The target was a DUF424 domain-containing protein from Archaea.

Target sequence: MPIRMKVYHRGKETLVAAADADLIGKTFREGKLKIEVGKFYEGDVVTEEAFLDHLKLATIGNFVGKETIDAAKRGGYASDDGVLWIGGVPHAQYVLMIG

Starting antibody Fv (heavy chain H:, light chain L:, each numbered sequentially): VH: EVQLVESGGGLVQPGGSLRLSCAASGFTLDTEYMNWVRQAPGKGLEWVGEITKYSNGSTTHYAESVKGRFTISRDDSKNSLYLQMNSLKTEDTAVYYCARFNPFEGPIRLDDDDRDPWGQGTTVTVSS VL: DIVMTQTPLSLSVTPGQPASISCKSSQSLRQDGDPFWLNWVLQKPGQSPQRLIYEASNRDSGVPDRFSGSGSGTDFTLKISRVEAEDVGVYYCMQTIDGITFGQGTKLEIK

Folding the sequences together gives this model.
Amino acid sequence: MPIRMKVYHRGKETLVAAADADLIGKTFREGKLKIEVGKFYEGDVVTEEAFLDHLKLATIGNFVGKETIDAAKRGGYASDDGVLWIGGVPHAQYVLMIG
Amino acid sequence: EVQLVESGGGLVQPGGSLRLSCAASGFTLDTEYMNWVRQAPGKGLEWVGEITKYSNGSTTHYAESVKGRFTISRDDSKNSLYLQMNSLKTEDTAVYYCARFNPFEGPIRLDDDDRDPWGQGTTVTVSS
Amino acid sequence: DIVMTQTPLSLSVTPGQPASISCKSSQSLRQDGDPFWLNWVLQKPGQSPQRLIYEASNRDSGVPDRFSGSGSGTDFTLKISRVEAEDVGVYYCMQTIDGITFGQGTKLEIK
Repeated sequence: MPIRMKVYHRGKETLVAAADADLIGKTFREGKLKIEVGKFYEGDVVTEEAFLDHLKLATIGNFVGKETIDAAKRGGYASDDGVLWIGGVPHAQYVLMIG
Repeated sequence: EVQLVESGGGLVQPGGSLRLSCAASGFTLDTEYMNWVRQAPGKGLEWVGEITKYSNGSTTHYAESVKGRFTISRDDSKNSLYLQMNSLKTEDTAVYYCARFNPFEGPIRLDDDDRDPWGQGTTVTVSS
Repeated sequence: DIVMTQTPLSLSVTPGQPASISCKSSQSLRQDGDPFWLNWVLQKPGQSPQRLIYEASNRDSGVPDRFSGSGSGTDFTLKISRVEAEDVGVYYCMQTIDGITFGQGTKLEIK
């Protein structure tokens, strides 16, 4: 499954938004919650290696989809405890913690 | 229901100080970007500053017009945002709003409240 | 600081007619070609502001489809295809790429 990735810079923050390519443009709902996989995630197709290389410089990661999150887990940027499932789609966030 | 409620406005003399509060309900401050925005009488909107929580502290960013005089802080146990205003000037007279502006679109929201909420505002008057 | 310049500052529109508001930034708001960092906000009379459009062209939930946003780089436009009485208020463009800056506002009135 290709990973789509987009990098955002604002002030001192570097955010990597990434999602499984087949989720782009879709919305998933469960109860009162939804996940919208919109243009925020609609970036370049990347390999897992390139994805993890960008995460080395990230202060924030925002991940949607099983393949993307599994890749982030392999790199140490996500864990099972931080995964939330909405409508069968997982989401995880990474925040750089210094201290 | 997501709600932001400001308080602490009032009349103060130039050179004085005032502390505004913003109580959040329906969500936790967490890593959200929280903001103060003001509107002088008959004027447009002016951003005051932002705060978010990363690492072991809060990250703040201020408009040049208030830098060094205003401090934004938060108390997670009370789910509240604060604006400490020092060395007040007549130009600081405005309605002050707190608002959640997320510069990065988040993917998970309550289905019926995925907007950037604003409070109703609190009025600060700086006059002799 | 990034300066946001709106034109016109005031509009008077007959109900059912279109309206168009221009917003120009002093610096490009583009990252990778996307107009990601530009929002439109409406303040109706006596109310707090509310977001209408995010990322230049995406309508917020509950915003009628007669509102549309477009543009990239430094030039942005908000269009209302058919103005209704409920559309009155002051419209602000808002950059979010470096701090936040609002345009001066455009007051929309019904003729």

Nothing here was measured; every structure and outcome was predicted.

Design 1 combined H:E50Y, H:F104E, H:E105L and H:I108L, and predicted affinity fell sharply. No reliable binding pose emerged. In the starting design, which remained the reference, H:Glu50 formed a salt bridge with target Arg10, and H:Phe104 nestled among target Tyr8, Arg10, Leu15 and Ile60. Removing that bridge and charging a largely hydrophobic contact were plausible causes.

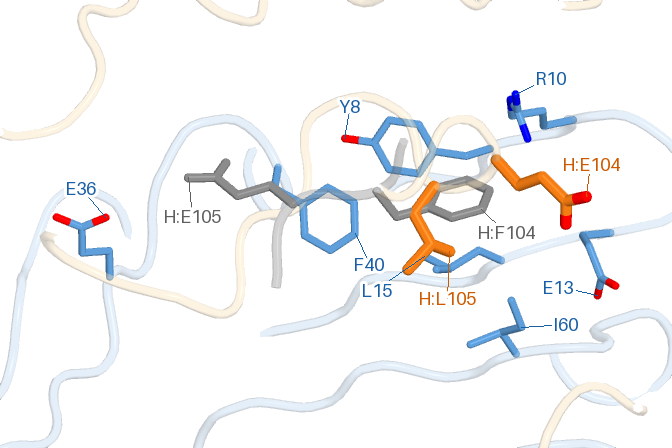
H:F104E and H:E105L overlaid on the earlier pose, with old side chains gray, new ones orange, and target residues, including Tyr8, Arg10 and Phe40, blue. Only one of the repeated predictions is pictured each time, with dashes for its possible hydrogen bonds; only those that persist from model to model count as bonds in the text.

Design 2, with H:I108V, L:T96N and L:I97L, was predicted to bind more tightly and became the reference. The smaller H:Val108 kept target Ile35, Ile86 and His91 and added Leu84, perhaps fitting this hydrophobic patch better. L:Asn96 preserved a backbone hydrogen bond to target Arg10, while L:Leu97 stayed peripheral. No single change could be credited.

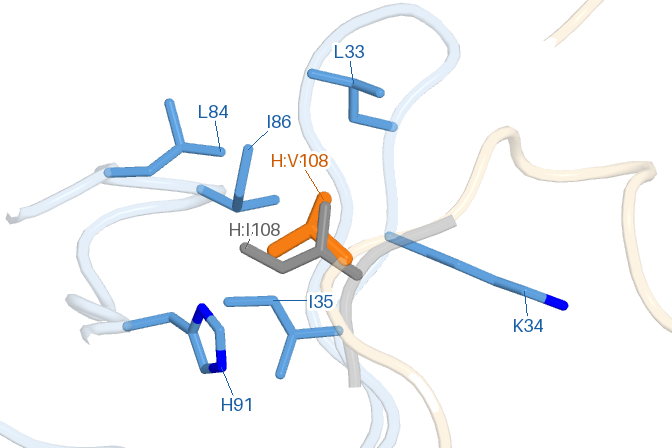
H:I108V beside target Ile35, Leu84, Ile86 and His91.

Design 3 introduced H:Y54K, H:L110E and L:Q31S, and underperformed the reference in silico. H:Lys54 lost the tyrosine's packing against target Ile60 and Val95, and H:Glu110 only grazed target Lys32. L:Ser31 still met target Tyr8 but seemed too short to reproduce glutamine's hydrogen bond to the Val7 backbone.

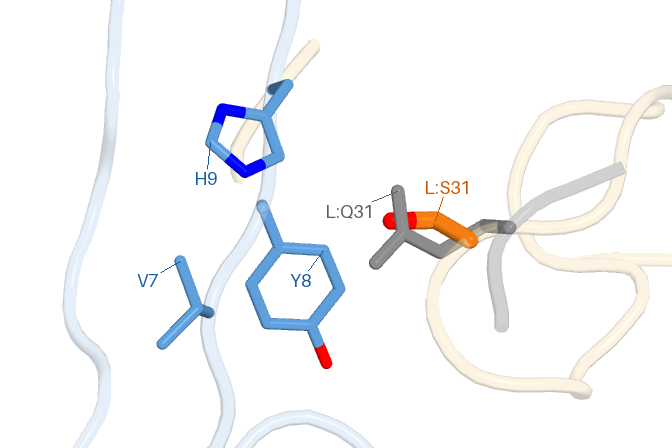
L:Q31S with target Val7, Tyr8 and His9.

Design 4 carried H:K53R, H:S55G, H:L110R and L:W37F. Predicted affinity rose, making it the reference. Where lysine had no stable partner, H:Arg53 formed a salt bridge with target Glu13 and hydrogen-bonded to the Leu96 backbone, a dual role suited to its guanidinium group. H:Gly55 bonded backbone to backbone with target Ile98, possibly helped by glycine's flexibility. L:Phe37 retained packing against target Arg10, whereas H:Arg110 made only glancing contact.

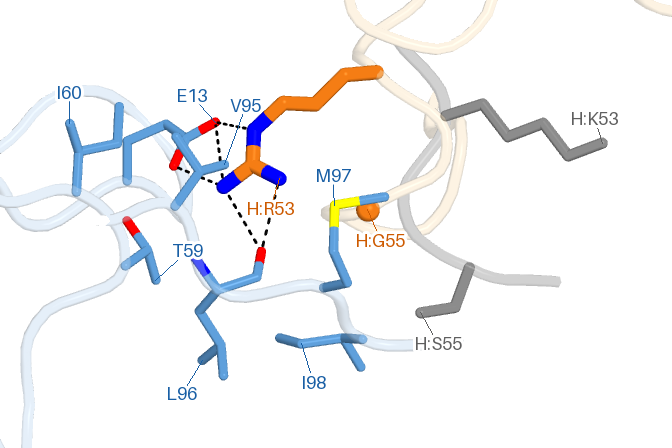
H:K53R and H:S55G near target Glu13, Leu96 and Ile98, with the old binder overlaid on the new pose.

With H:N56L, H:R109P, H:D112Y and L:I100V, design 5 was expected to be a much weaker binder. H:Arg109 had paired its backbone with that of target Lys34. Proline, which lacks an amide hydrogen, lost this bond and lay against target Ile35 and Ile86, probably a poor exchange. H:Leu56 traded a hydrogen bond to target Glu13 for packing, and the other changes removed faint contacts.

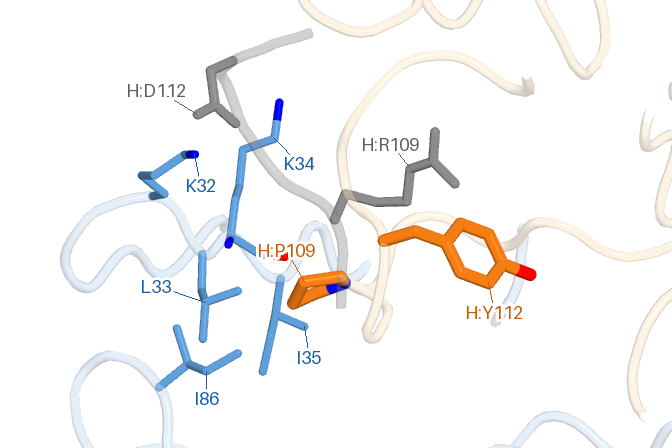
H:R109P and H:D112Y along target Lys32, Lys34 and Ile35.

Design 6 made the changes H:G57R, H:R109K, H:R110L and H:D112E; the predicted effect was strongly negative. H:Arg57 gained a salt bridge to target Glu13 while H:Arg53 and H:Tyr33 lost their hold on it, suggesting competition for the same carboxylate. H:Lys109 kept its backbone bond and added a bridge to target Glu36. H:Leu110 stayed marginal, and H:Glu112 had no lasting contact.

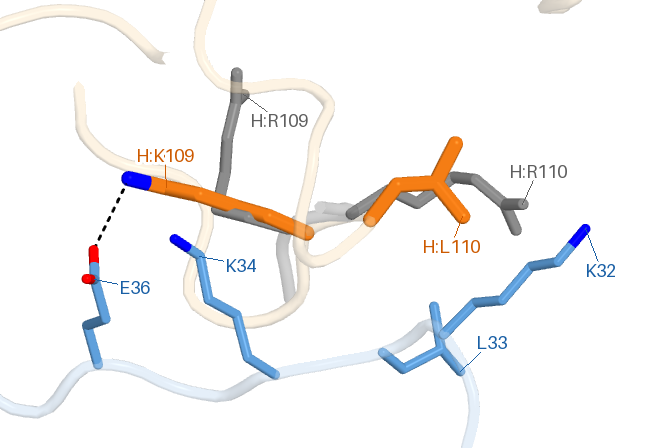
H:R109K and H:R110L near target Lys32, Lys34 and Glu36.

Design 7 combined H:R53K, H:F104L, H:R109S and L:D34E, and was predicted to bind far more weakly. H:Leu104 reached target Tyr8 and Phe40 but no longer Arg10, Leu15 or Ile60, so the aromatic ring seemed necessary to span that surface. Salt bridges from H:Arg53 to target Glu13 and L:Asp34 to target Lys6 also disappeared. H:Ser109 kept only the backbone bond.

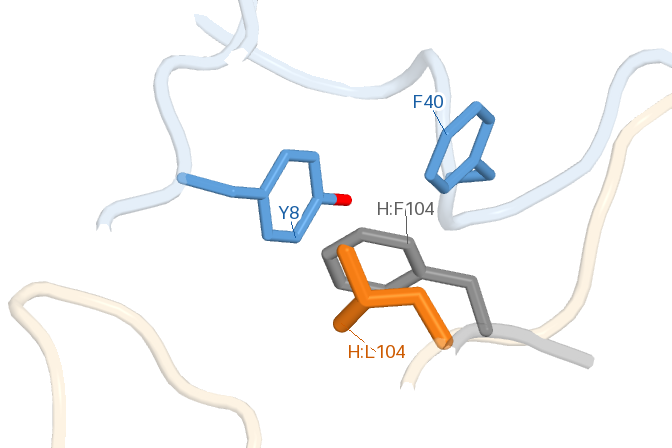
H:F104L beside target Tyr8 and Phe40, with the old binder overlaid on the new pose.

In design 8, H:T52S, L:P35L and L:I100P lowered predicted affinity. L:Leu35 gained packing against target Tyr8 and Phe40, but L:Phe36 lost Tyr8 and L:Asp34 lost its bridge to target Lys6. The new contact may have come at its neighbors' expense. H:Ser52 and L:Pro100, like their predecessors, made little or no contact.

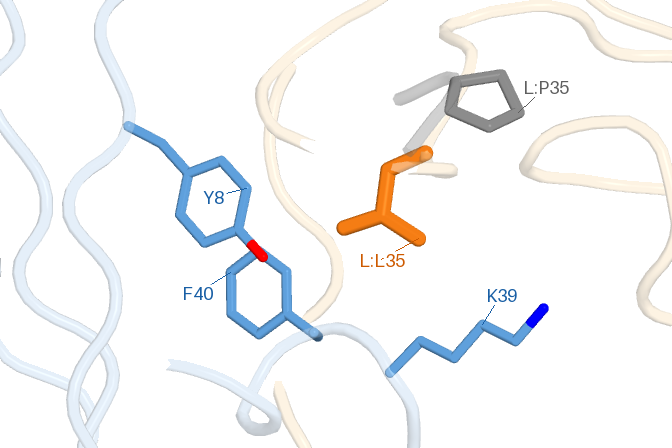
L:P35L with target Tyr8, Lys39 and Phe40.

Design 9, carrying H:N56Y, H:D112S and L:F37S, greatly underperformed in silico. L:Ser37 lost the packing against target Arg10 that both phenylalanine and tryptophan had supplied, suggesting that an aromatic face mattered there. H:Tyr56 made broader contact, with target Lys12, Glu13 and Thr59, without rescuing the design. H:Ser112 remained peripheral.

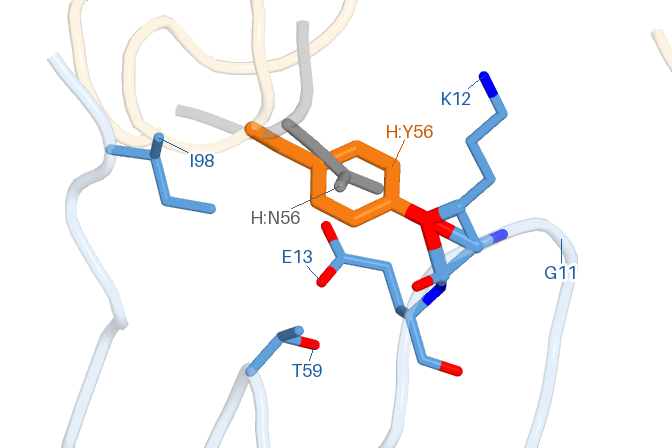
H:N56Y near target Lys12, Glu13 and Thr59.

Design 10 brought together H:N56S, H:F104V, L:D32F and L:G99A. Predicted affinity dropped steeply, and the antibody could not be placed with confidence, leaving its contacts unknown. Valine was probably too small to replace H:Phe104, although the other changed residues had also engaged the target, at Glu13, Lys6 and Arg10.

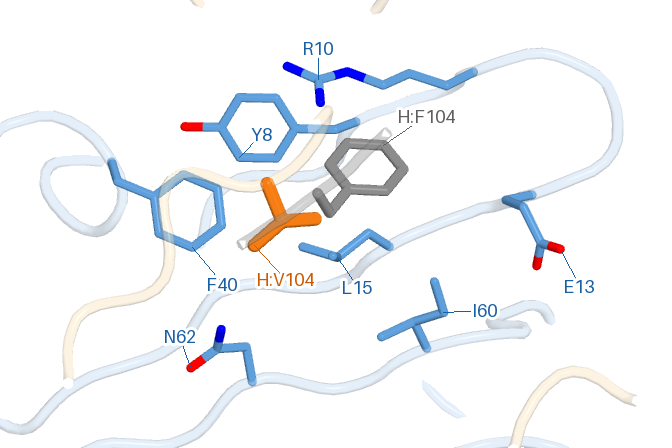
H:F104V with target Tyr8, Arg10, Leu15 and Ile60.

For design 11, with H:N56Q, H:E105D, L:D34G and L:G99L, the predicted effect was heavily negative. H:Gln56 touched target Glu13 without hydrogen bonding, H:Asp105 lost a backbone bond to target Asn62, L:Gly34 could not bridge to target Lys6, and L:Leu99 lost glycine's backbone bond to target Arg10. These polar losses probably added up.

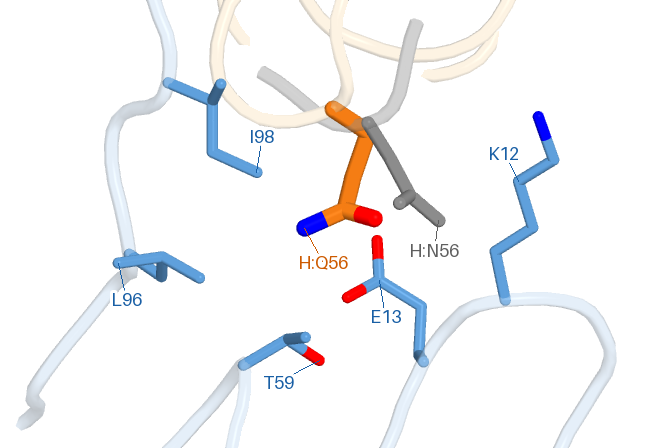
H:N56Q beside target Lys12 and Glu13.

Design 12 introduced H:G55M, H:P103Q, H:E105Y and H:P107S, and was expected to be a far weaker binder. H:Met55 kept the backbone bond to target Ile98, so the other changes seemed likelier causes. The prolines' packing against target Arg10, Asn62 and His91 was lost, perhaps along with loop rigidity, and H:Tyr105 found no stable partner.

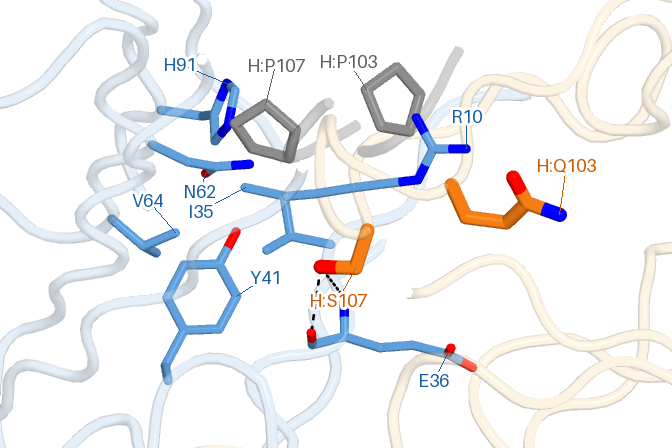
H:P107S and H:P103Q near target Arg10, Asn62 and His91.

Design 13 combined H:N56L, H:R109K, H:D111E and L:D98E. It outperformed design 4 in silico and replaced it as the reference. The longer H:Glu111 kept its salt bridges to target Arg29 and Lys34 and its backbone bond to Lys32, while extending its packing to Arg29 and Lys32. H:Leu56 lay against target Lys12 and Glu13, H:Lys109 preserved arginine's contacts, and L:Glu98 stayed off the interface. The extra packing may have helped, though no change was isolated.

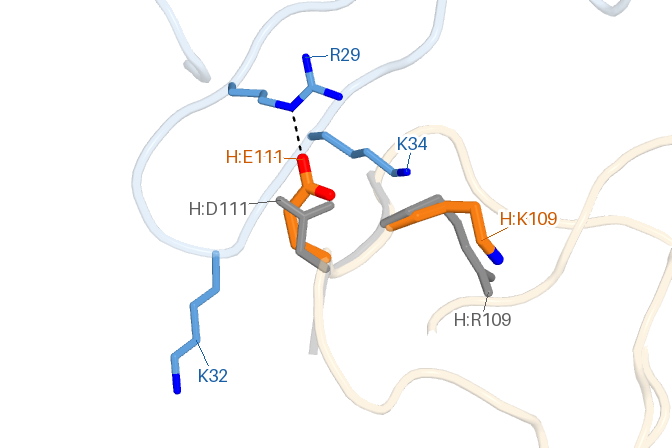
H:D111E and H:R109K with target Arg29, Lys32 and Lys34.

Design 14, with H:E50W, H:E105Y, H:P107D and L:N96Y, was predicted to bind much more weakly. H:Trp50 and L:Tyr96 lost the bonds to target Arg10, and H:Asp107 replaced proline's packing with a hydrogen bond to target His91. The pose shifted, possibly to accommodate the bulky rings, and H:Tyr33 and H:Arg53 lost their bonds to target Glu13.

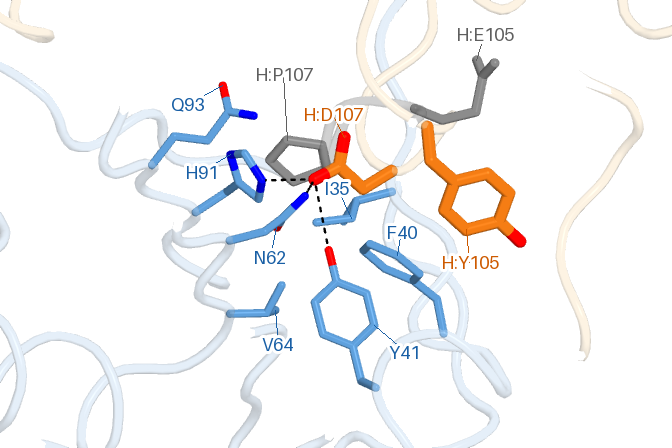
H:P107D and H:E105Y near target Phe40, Asn62 and His91.

Design 15 carried H:Y54T, H:L56N, H:E111D and L:N96W, and predicted affinity fell. H:Asp111 kept its salt bridges but packed less, H:Asn56 exchanged packing for a hydrogen bond to target Glu13, and H:Thr54 lost contact with target Gly99. Since L:Trp96 retained the backbone bond to target Arg10, reduced packing was a plausible explanation.

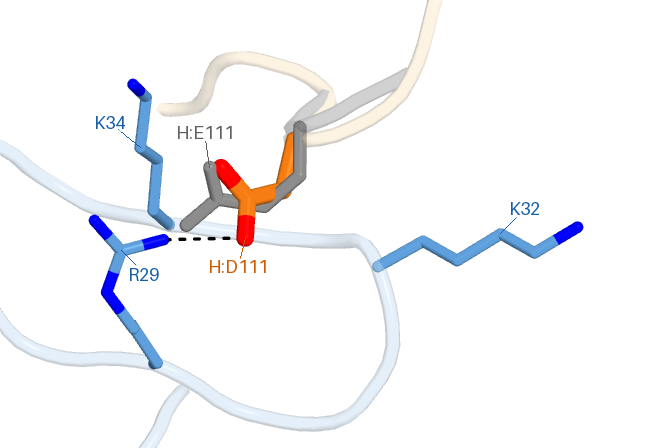
H:E111D beside target Arg29, Lys32 and Lys34.

Design 13, which also inherited the changes of designs 2 and 4, was the best overall and was predicted to bind far more tightly than the start.

Final sequence: VH: EVQLVESGGGLVQPGGSLRLSCAASGFTLDTEYMNWVRQAPGKGLEWVGEITRYGLGSTTHYAESVKGRFTISRDDSKNSLYLQMNSLKTEDTAVYYCARFNPFEGPVKREDDDRDPWGQGTTVTVSS VL: DIVMTQTPLSLSVTPGQPASISCKSSQSLRQDGDPFFLNWVLQKPGQSPQRLIYEASNRDSGVPDRFSGSGSGTDFTLKISRVEAEDVGVYYCMQNLEGITFGQGTKLEIK

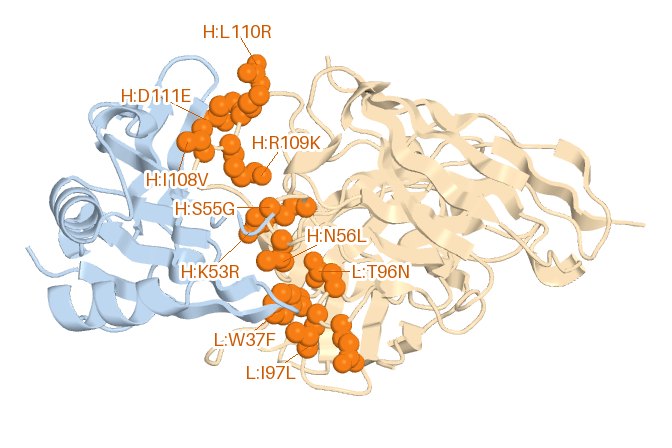
The final complex, with the target pale blue, the binder pale orange and side chains differing from the start as orange spheres.

Because changes came in groups, preferences at individual positions remained inferences. Around target Tyr8 and Arg10, the predictions favored acidic H:Glu50, aromatic rings at H:Phe104 and L:Phe37, and the small L:Gly99, with L:Asp34 pairing with nearby target Lys6. Target Glu13 was best served by H:Arg53, supported by H:Tyr33 and H:Leu56, while H:Gly55 bonded to the target Ile98 backbone. Along target Arg29 to Ile35, the predictions favored compact, hydrophobic H:Val108, an available backbone amide at H:Lys109 and the long acidic side chain of H:Glu111. They disfavored replacing H:Pro103, H:Glu105 or H:Pro107, removing the rings beside target Arg10, interrupting the backbone pairing with proline, and crowding target Glu13 with another arginine.